Side-chain changes in a minibinder against a four helix bundle protein

The site on this four helix bundle protein posed a mixed chemical problem. Nonpolar side chains on its helices lay beside charged residues and loops with exposed backbone, so a binder had to cover greasy surface without stranding polar groups. No design was made or assayed; all structures and binding effects were computed.

Target sequence: MAARHNFRKLTIWKEGIELAKETYSTTKIFPTSETYSLTSQMQMCAVSIPSNIAEGTAKRTGKHFLQYLDNSLGSAFEWETQLIIAFEIGYVSKETFKHLERKVQSIQGMITRFIENIEKNIS

Starting binder, 87 residues: DNNGKRPLADIIKEAFEALKNGDSERTIELVREMVRDYKNDPDKADIAEDIAIFMLQLVFHPDDFDAEDLEELKESVDEAIEEIKAQ

Every change was made to the binder, and each variant was compared with the parent sequence, the best design up to that point.

The first variant was I28K+H61M+S76I. Loop residue H61 lay against target F114, while I28 and S76 only grazed target N121 and M1, respectively. The combination was favored by the calculation and became the parent sequence. The binder shifted: M61 stayed on F114, K28 met N121, and I76 and F54 reached target R60. Broader packing may have helped, but no single change could be credited.

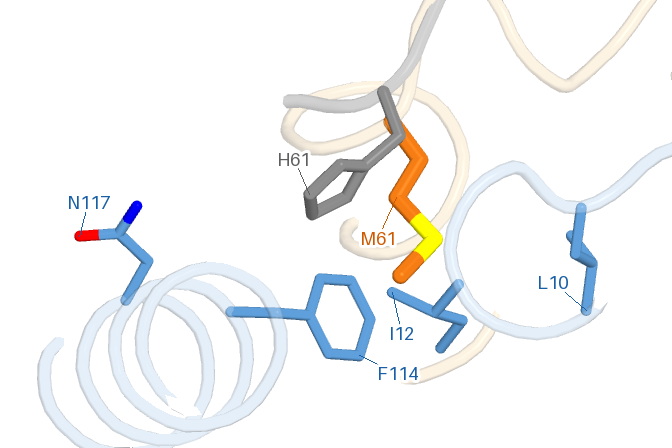
H61M near target L10, I12, F114 and N117, with the old side chain gray, the new one orange and target residues blue. Dashes in these pictures mark polar contacts in a single prediction; the description keeps to bonds found in a majority of the models.

Q57L replaced a helix 3 glutamine that rested on target F65 and F114. It was predicted to be neutral and was not kept. Leucine touched the same rings, but binder I53 lost target I118. Nonpolar character alone apparently gave no advantage.

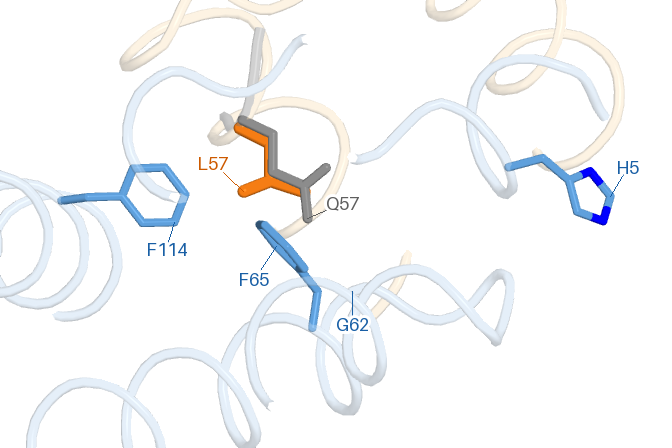
Q57L beside target F65 and F114.

In K28L+V31P+D64F, the first two positions lay on or near target N121, while loop residue D64 touched target L10 and hydrogen-bonded to T11. The calculation strongly disfavored this set, and no reliable binding arrangement emerged. Proline could have disrupted helix 2, and phenylalanine could not make the aspartate's hydrogen bonds.

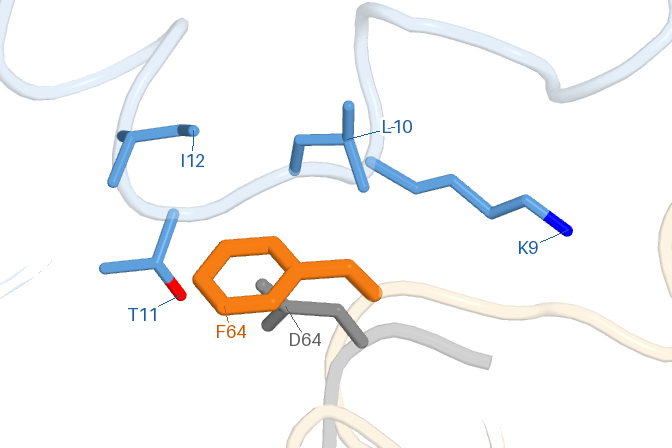
D64F, overlaid on the parent's pose, near target L10 and T11.

E49T+D50E+I53V altered helix 3, where E49 paired with target K63, D50 touched target T61, and I53 nestled among target G62, K63, L66, I118 and I122. It was predicted to destabilize the complex greatly. The binder's placement became uncertain, perhaps because a salt bridge and central packing were both removed.

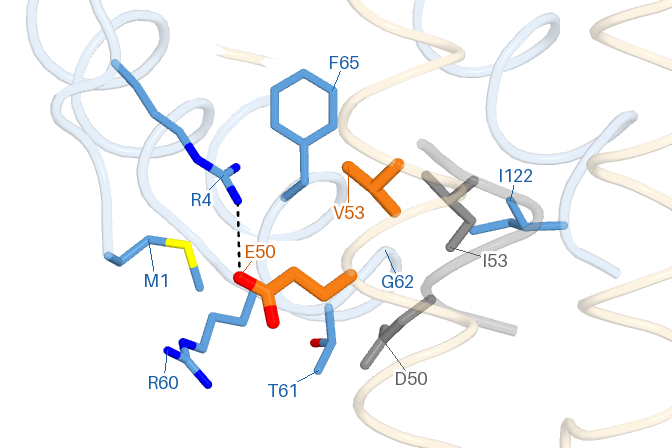
I53V and D50E near target T61, G62 and I122.

K28H+F60T replaced the lysine on target N121 and the helix 3 phenylalanine on target F114 and N117. The modelled interaction got much weaker, with no dependable pose. Threonine probably covered too little surface, although the histidine may have contributed.

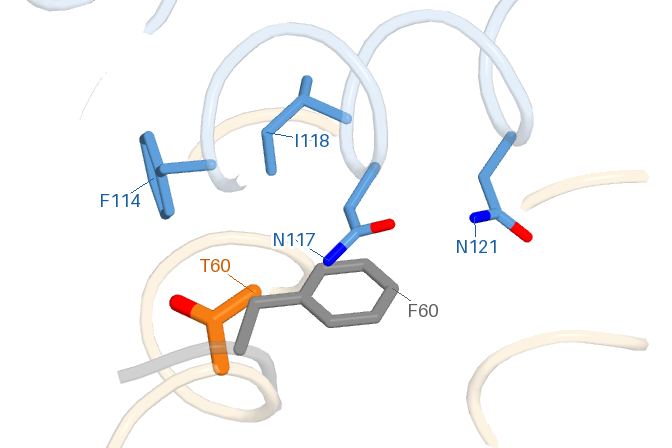
F60T, overlaid on the parent's pose, near target F114 and N117.

E49G+F60Y+I76V changed the residues contacting target K63, F114 with N117, and R60, respectively. This variant was predicted to be highly deleterious. Y60 kept its packing and added a hydrogen bond to target N121, but G49 made no lasting contact, and V76 and binder F54 left target R60. These losses plausibly outweighed the new bond.

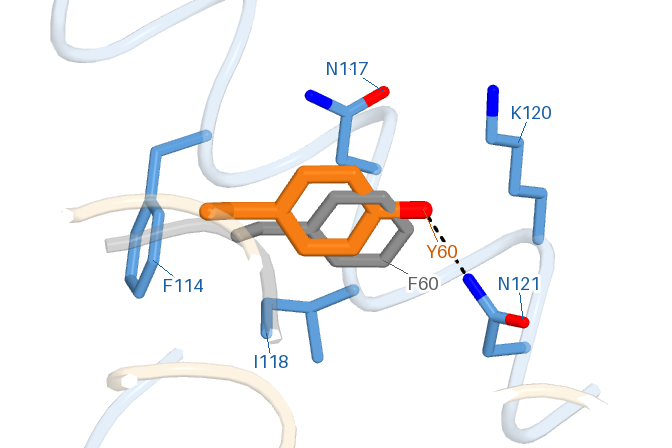
F60Y beside target F114, N117 and N121.

I53E+M61N put polar groups in place of the isoleucine between target L66, I118 and I122 and the methionine on target F114. The calculation disfavored it heavily and gave no convincing complex. Burying a carboxylate among nonpolar side chains was a likely cost.

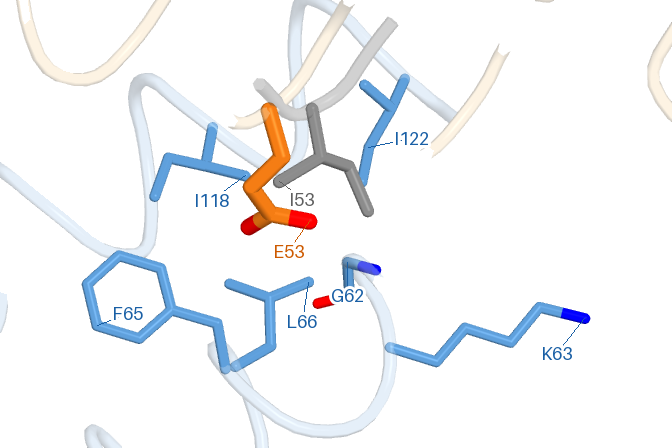
I53E among target G62, L66, I118 and I122.

R32Q+D50S+D69A involved a hydrogen bond to target N121, a contact with target T61 and a salt bridge to target K9, respectively. A much weaker interaction was modelled. Q32 still bonded to N121, but S50 only brushed target R60, A69 lost K9, and the binder moved, separating its E49 from target K63. The loss of charge pairing may have been responsible.

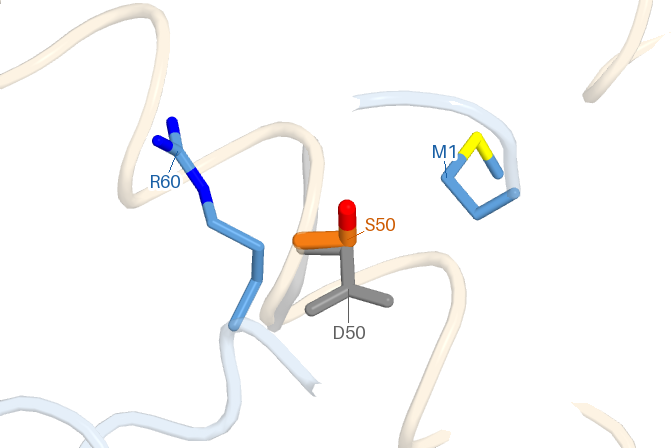
D50S near target M1 and R60, with the parent overlaid on the new pose.

E49D shortened the acid paired with target K63. It was predicted to destabilize the complex and was dropped. The salt bridge survived, but binder I53 lost target L66, suggesting that the shorter side chain held its partner at some cost to nearby packing.

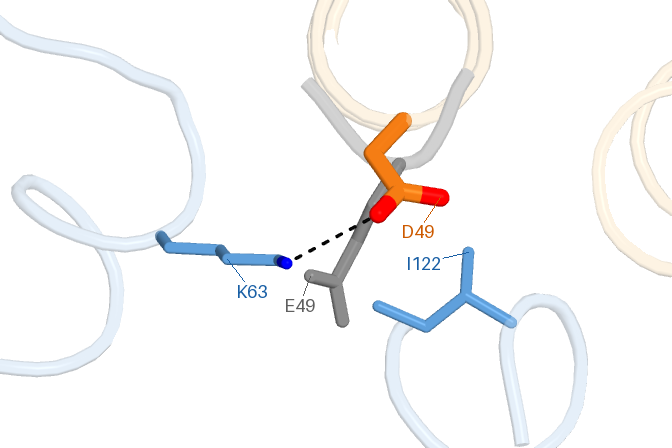
E49D near target K63 and I122.

In R32W+E68R, the arginine had hydrogen-bonded to target N121 and the glutamate had lain at the edge of target K9. The pair was strongly disfavored by the calculation, which found no trustworthy pose. A rigid indole may have fitted poorly, and R68 may have repelled K9.

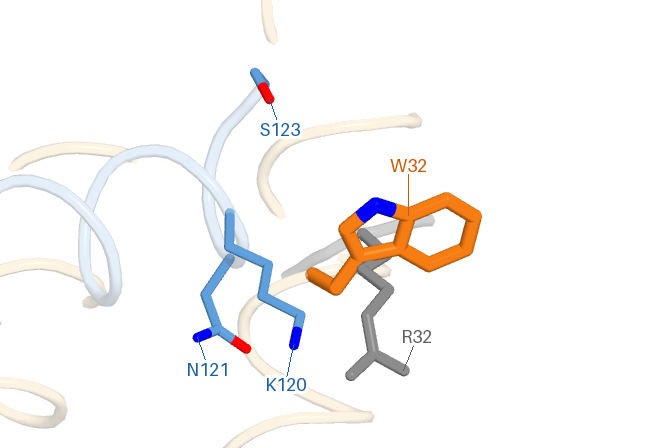
R32W near target K120 and N121.

Q57M returned to the glutamine on target F65 and F114. The modelled interaction got stronger, and this became the parent sequence. M57 touched both rings, and binder M61 gained target I12. Since leucine had been neutral, methionine's longer, unbranched chain probably mattered along with its nonpolar character.

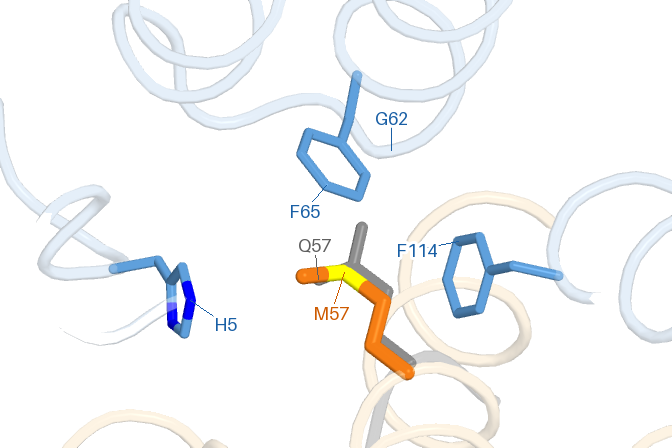
Q57M beside target F65 and F114.

F60S+F65M removed the binder's aromatic rings from target F114 and N117 and from target L10, respectively. It was predicted to be very deleterious. The binder slid, S60 held only F114, and M65 had no persistent partner. The rings may have helped fix the binder's position.

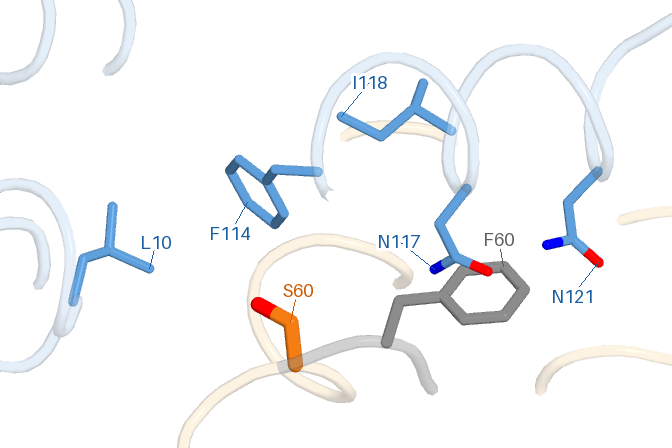
F60S near target F114, N117 and I118.

F65Q changed only the binder's loop phenylalanine on target L10. The calculation disfavored it by a wide margin. Q65 did not engage the target, and neighboring binder D64 lost L10 and its hydrogen bonds to T11. The ring thus appeared to support the loop as well as make its own contact.

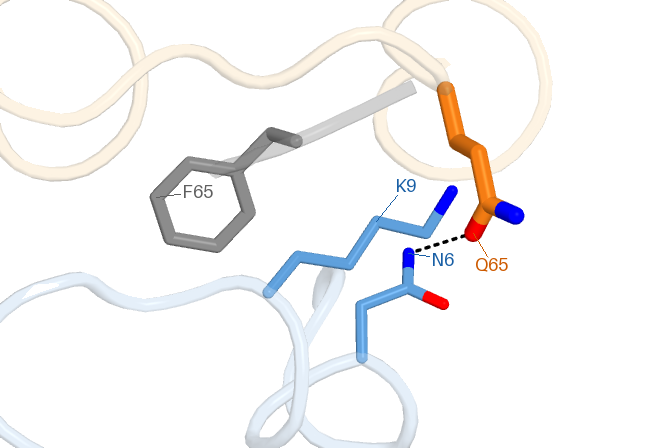
F65Q near target N6 and K9, with the parent overlaid on the new pose.

E49K+F60Q reversed the charge facing target K63 and replaced the ring on target F114 and N117. Severe destabilization was predicted, and the binder had no well-defined position. Repulsion between lysines and lost aromatic packing were both plausible causes.

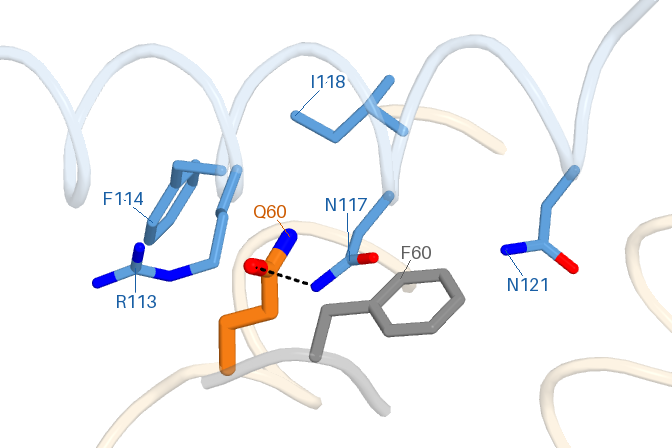
F60Q near target F114, N117 and I118.

D64A trimmed the loop aspartate that touched target L10 and hydrogen-bonded to T11, including its backbone. The modelled interaction became far weaker. A64 still touched L10, but the T11 bonds vanished, as did the links from binder D69 to target K9 and binder D50 to target G62. The carboxylate seemed to anchor this end of the interface.

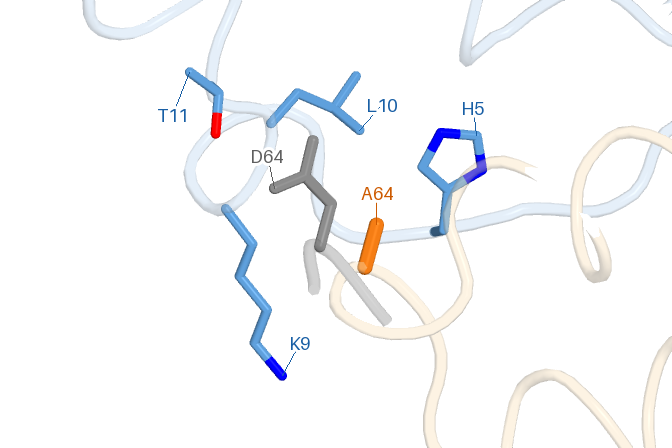
D64A near target K9, L10 and T11.

K20A+F54R combined a helix 1 position that had no regular target contact with a helix 3 phenylalanine on target R60, T61 and G62. It was predicted to be beneficial and became the parent sequence. R54 lay against target M1 and hydrogen-bonded to the backbone of R60, although binder E79 lost its salt bridge to R60. A hydrogen-bond donor may have suited this loop better than a ring, but A20, though still out of contact, could have contributed.

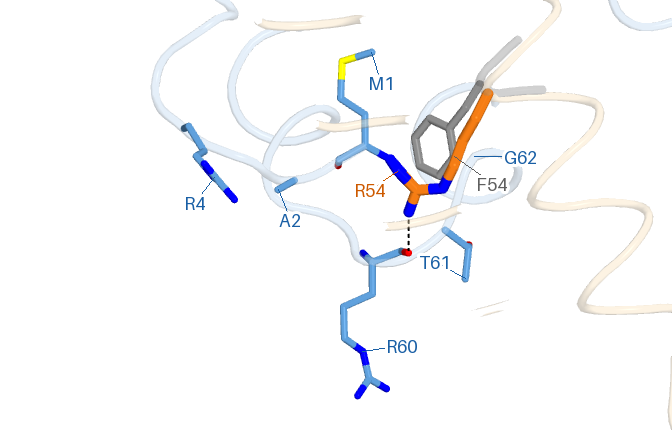
F54R near target M1, R60, T61 and G62.

D69Y replaced the helix 4 aspartate paired with target K9. The calculation showed little difference, and the parent sequence was retained. Y69 only skimmed target N6, and binder M61 lost target I12, but binder E68 formed a salt bridge to K9, which probably compensated.

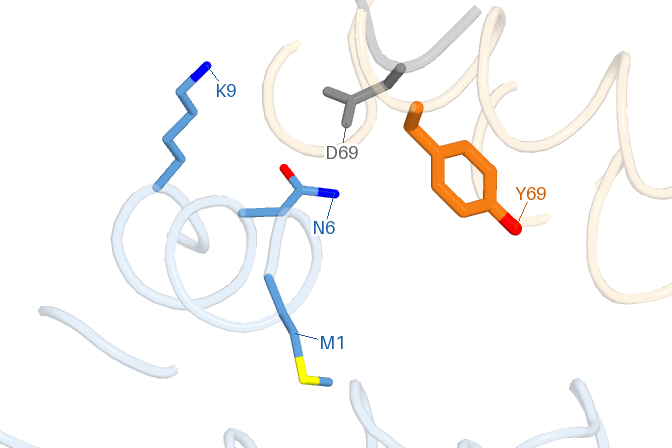
D69Y near target N6 and K9.

L56H+F60W+F65V changed the leucine on target I118 and N121, the ring on target F114, N117 and I118, and the ring on target L10. It was predicted to destabilize the complex markedly, and no credible pose resulted. Added polarity, crowding by tryptophan and reduced loop packing could each have played a part.

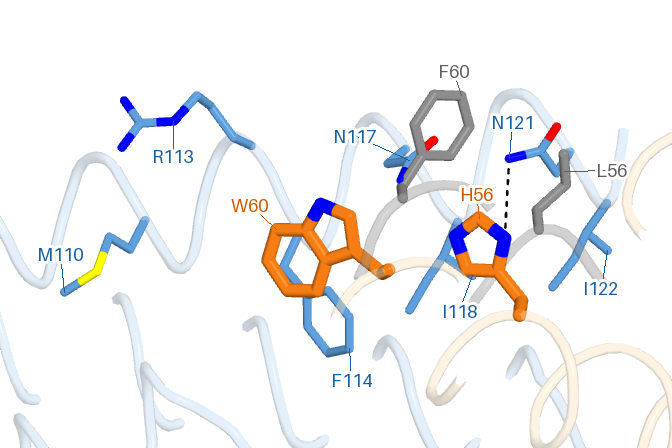
F60W and L56H near target F114, N117, I118 and N121.

The best design overall carried K20A+I28K+F54R+Q57M+H61M+S76I. The calculation favored it greatly over the starting binder and modelled its interface with confidence.

Final sequence: DNNGKRPLADIIKEAFEALANGDSERTKELVREMVRDYKNDPDKADIAEDIAIRMLMLVFMPDDFDAEDLEELKEIVDEAIEEIKAQ

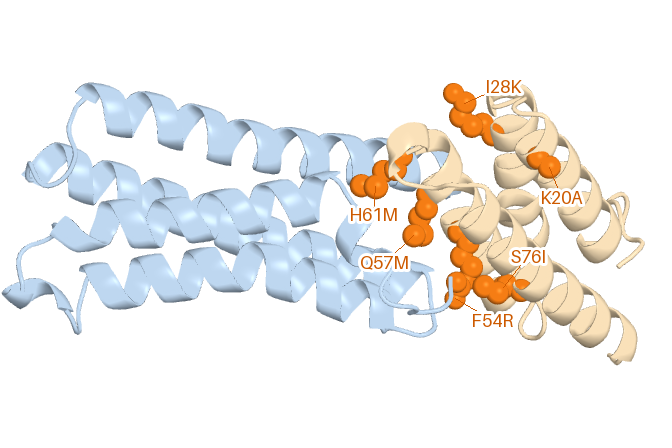
The final complex, with the target pale blue, the binder pale orange and side chains differing from the start as orange spheres.

For this target, the predictions favored a nonpolar binder face: I53 and L56 around target I118, and F60, M57 and M61 around target F114. Methionine was preferred over glutamine or leucine at binder position 57. Single changes gave the clearest support for an aspartate at 64 to hydrogen-bond to target T11, a phenylalanine at 65 to pack on target L10, and glutamate over aspartate at 49, facing target K63, although E49 was not among the final model's contacts. The favored design also placed arginine at 54 against the backbone of target R60, K28 and R32 against target N121, and acids beside target K9 and R4, with some freedom in which acid met K9.

The predictions argued against removing the loop's carboxylate at 64 or its ring at 65. Every variant that replaced binder I53 or F60 was also strongly disfavored, as were those putting positive charge opposite target K9 or K63, although these always carried other changes, leaving the individual costs uncertain.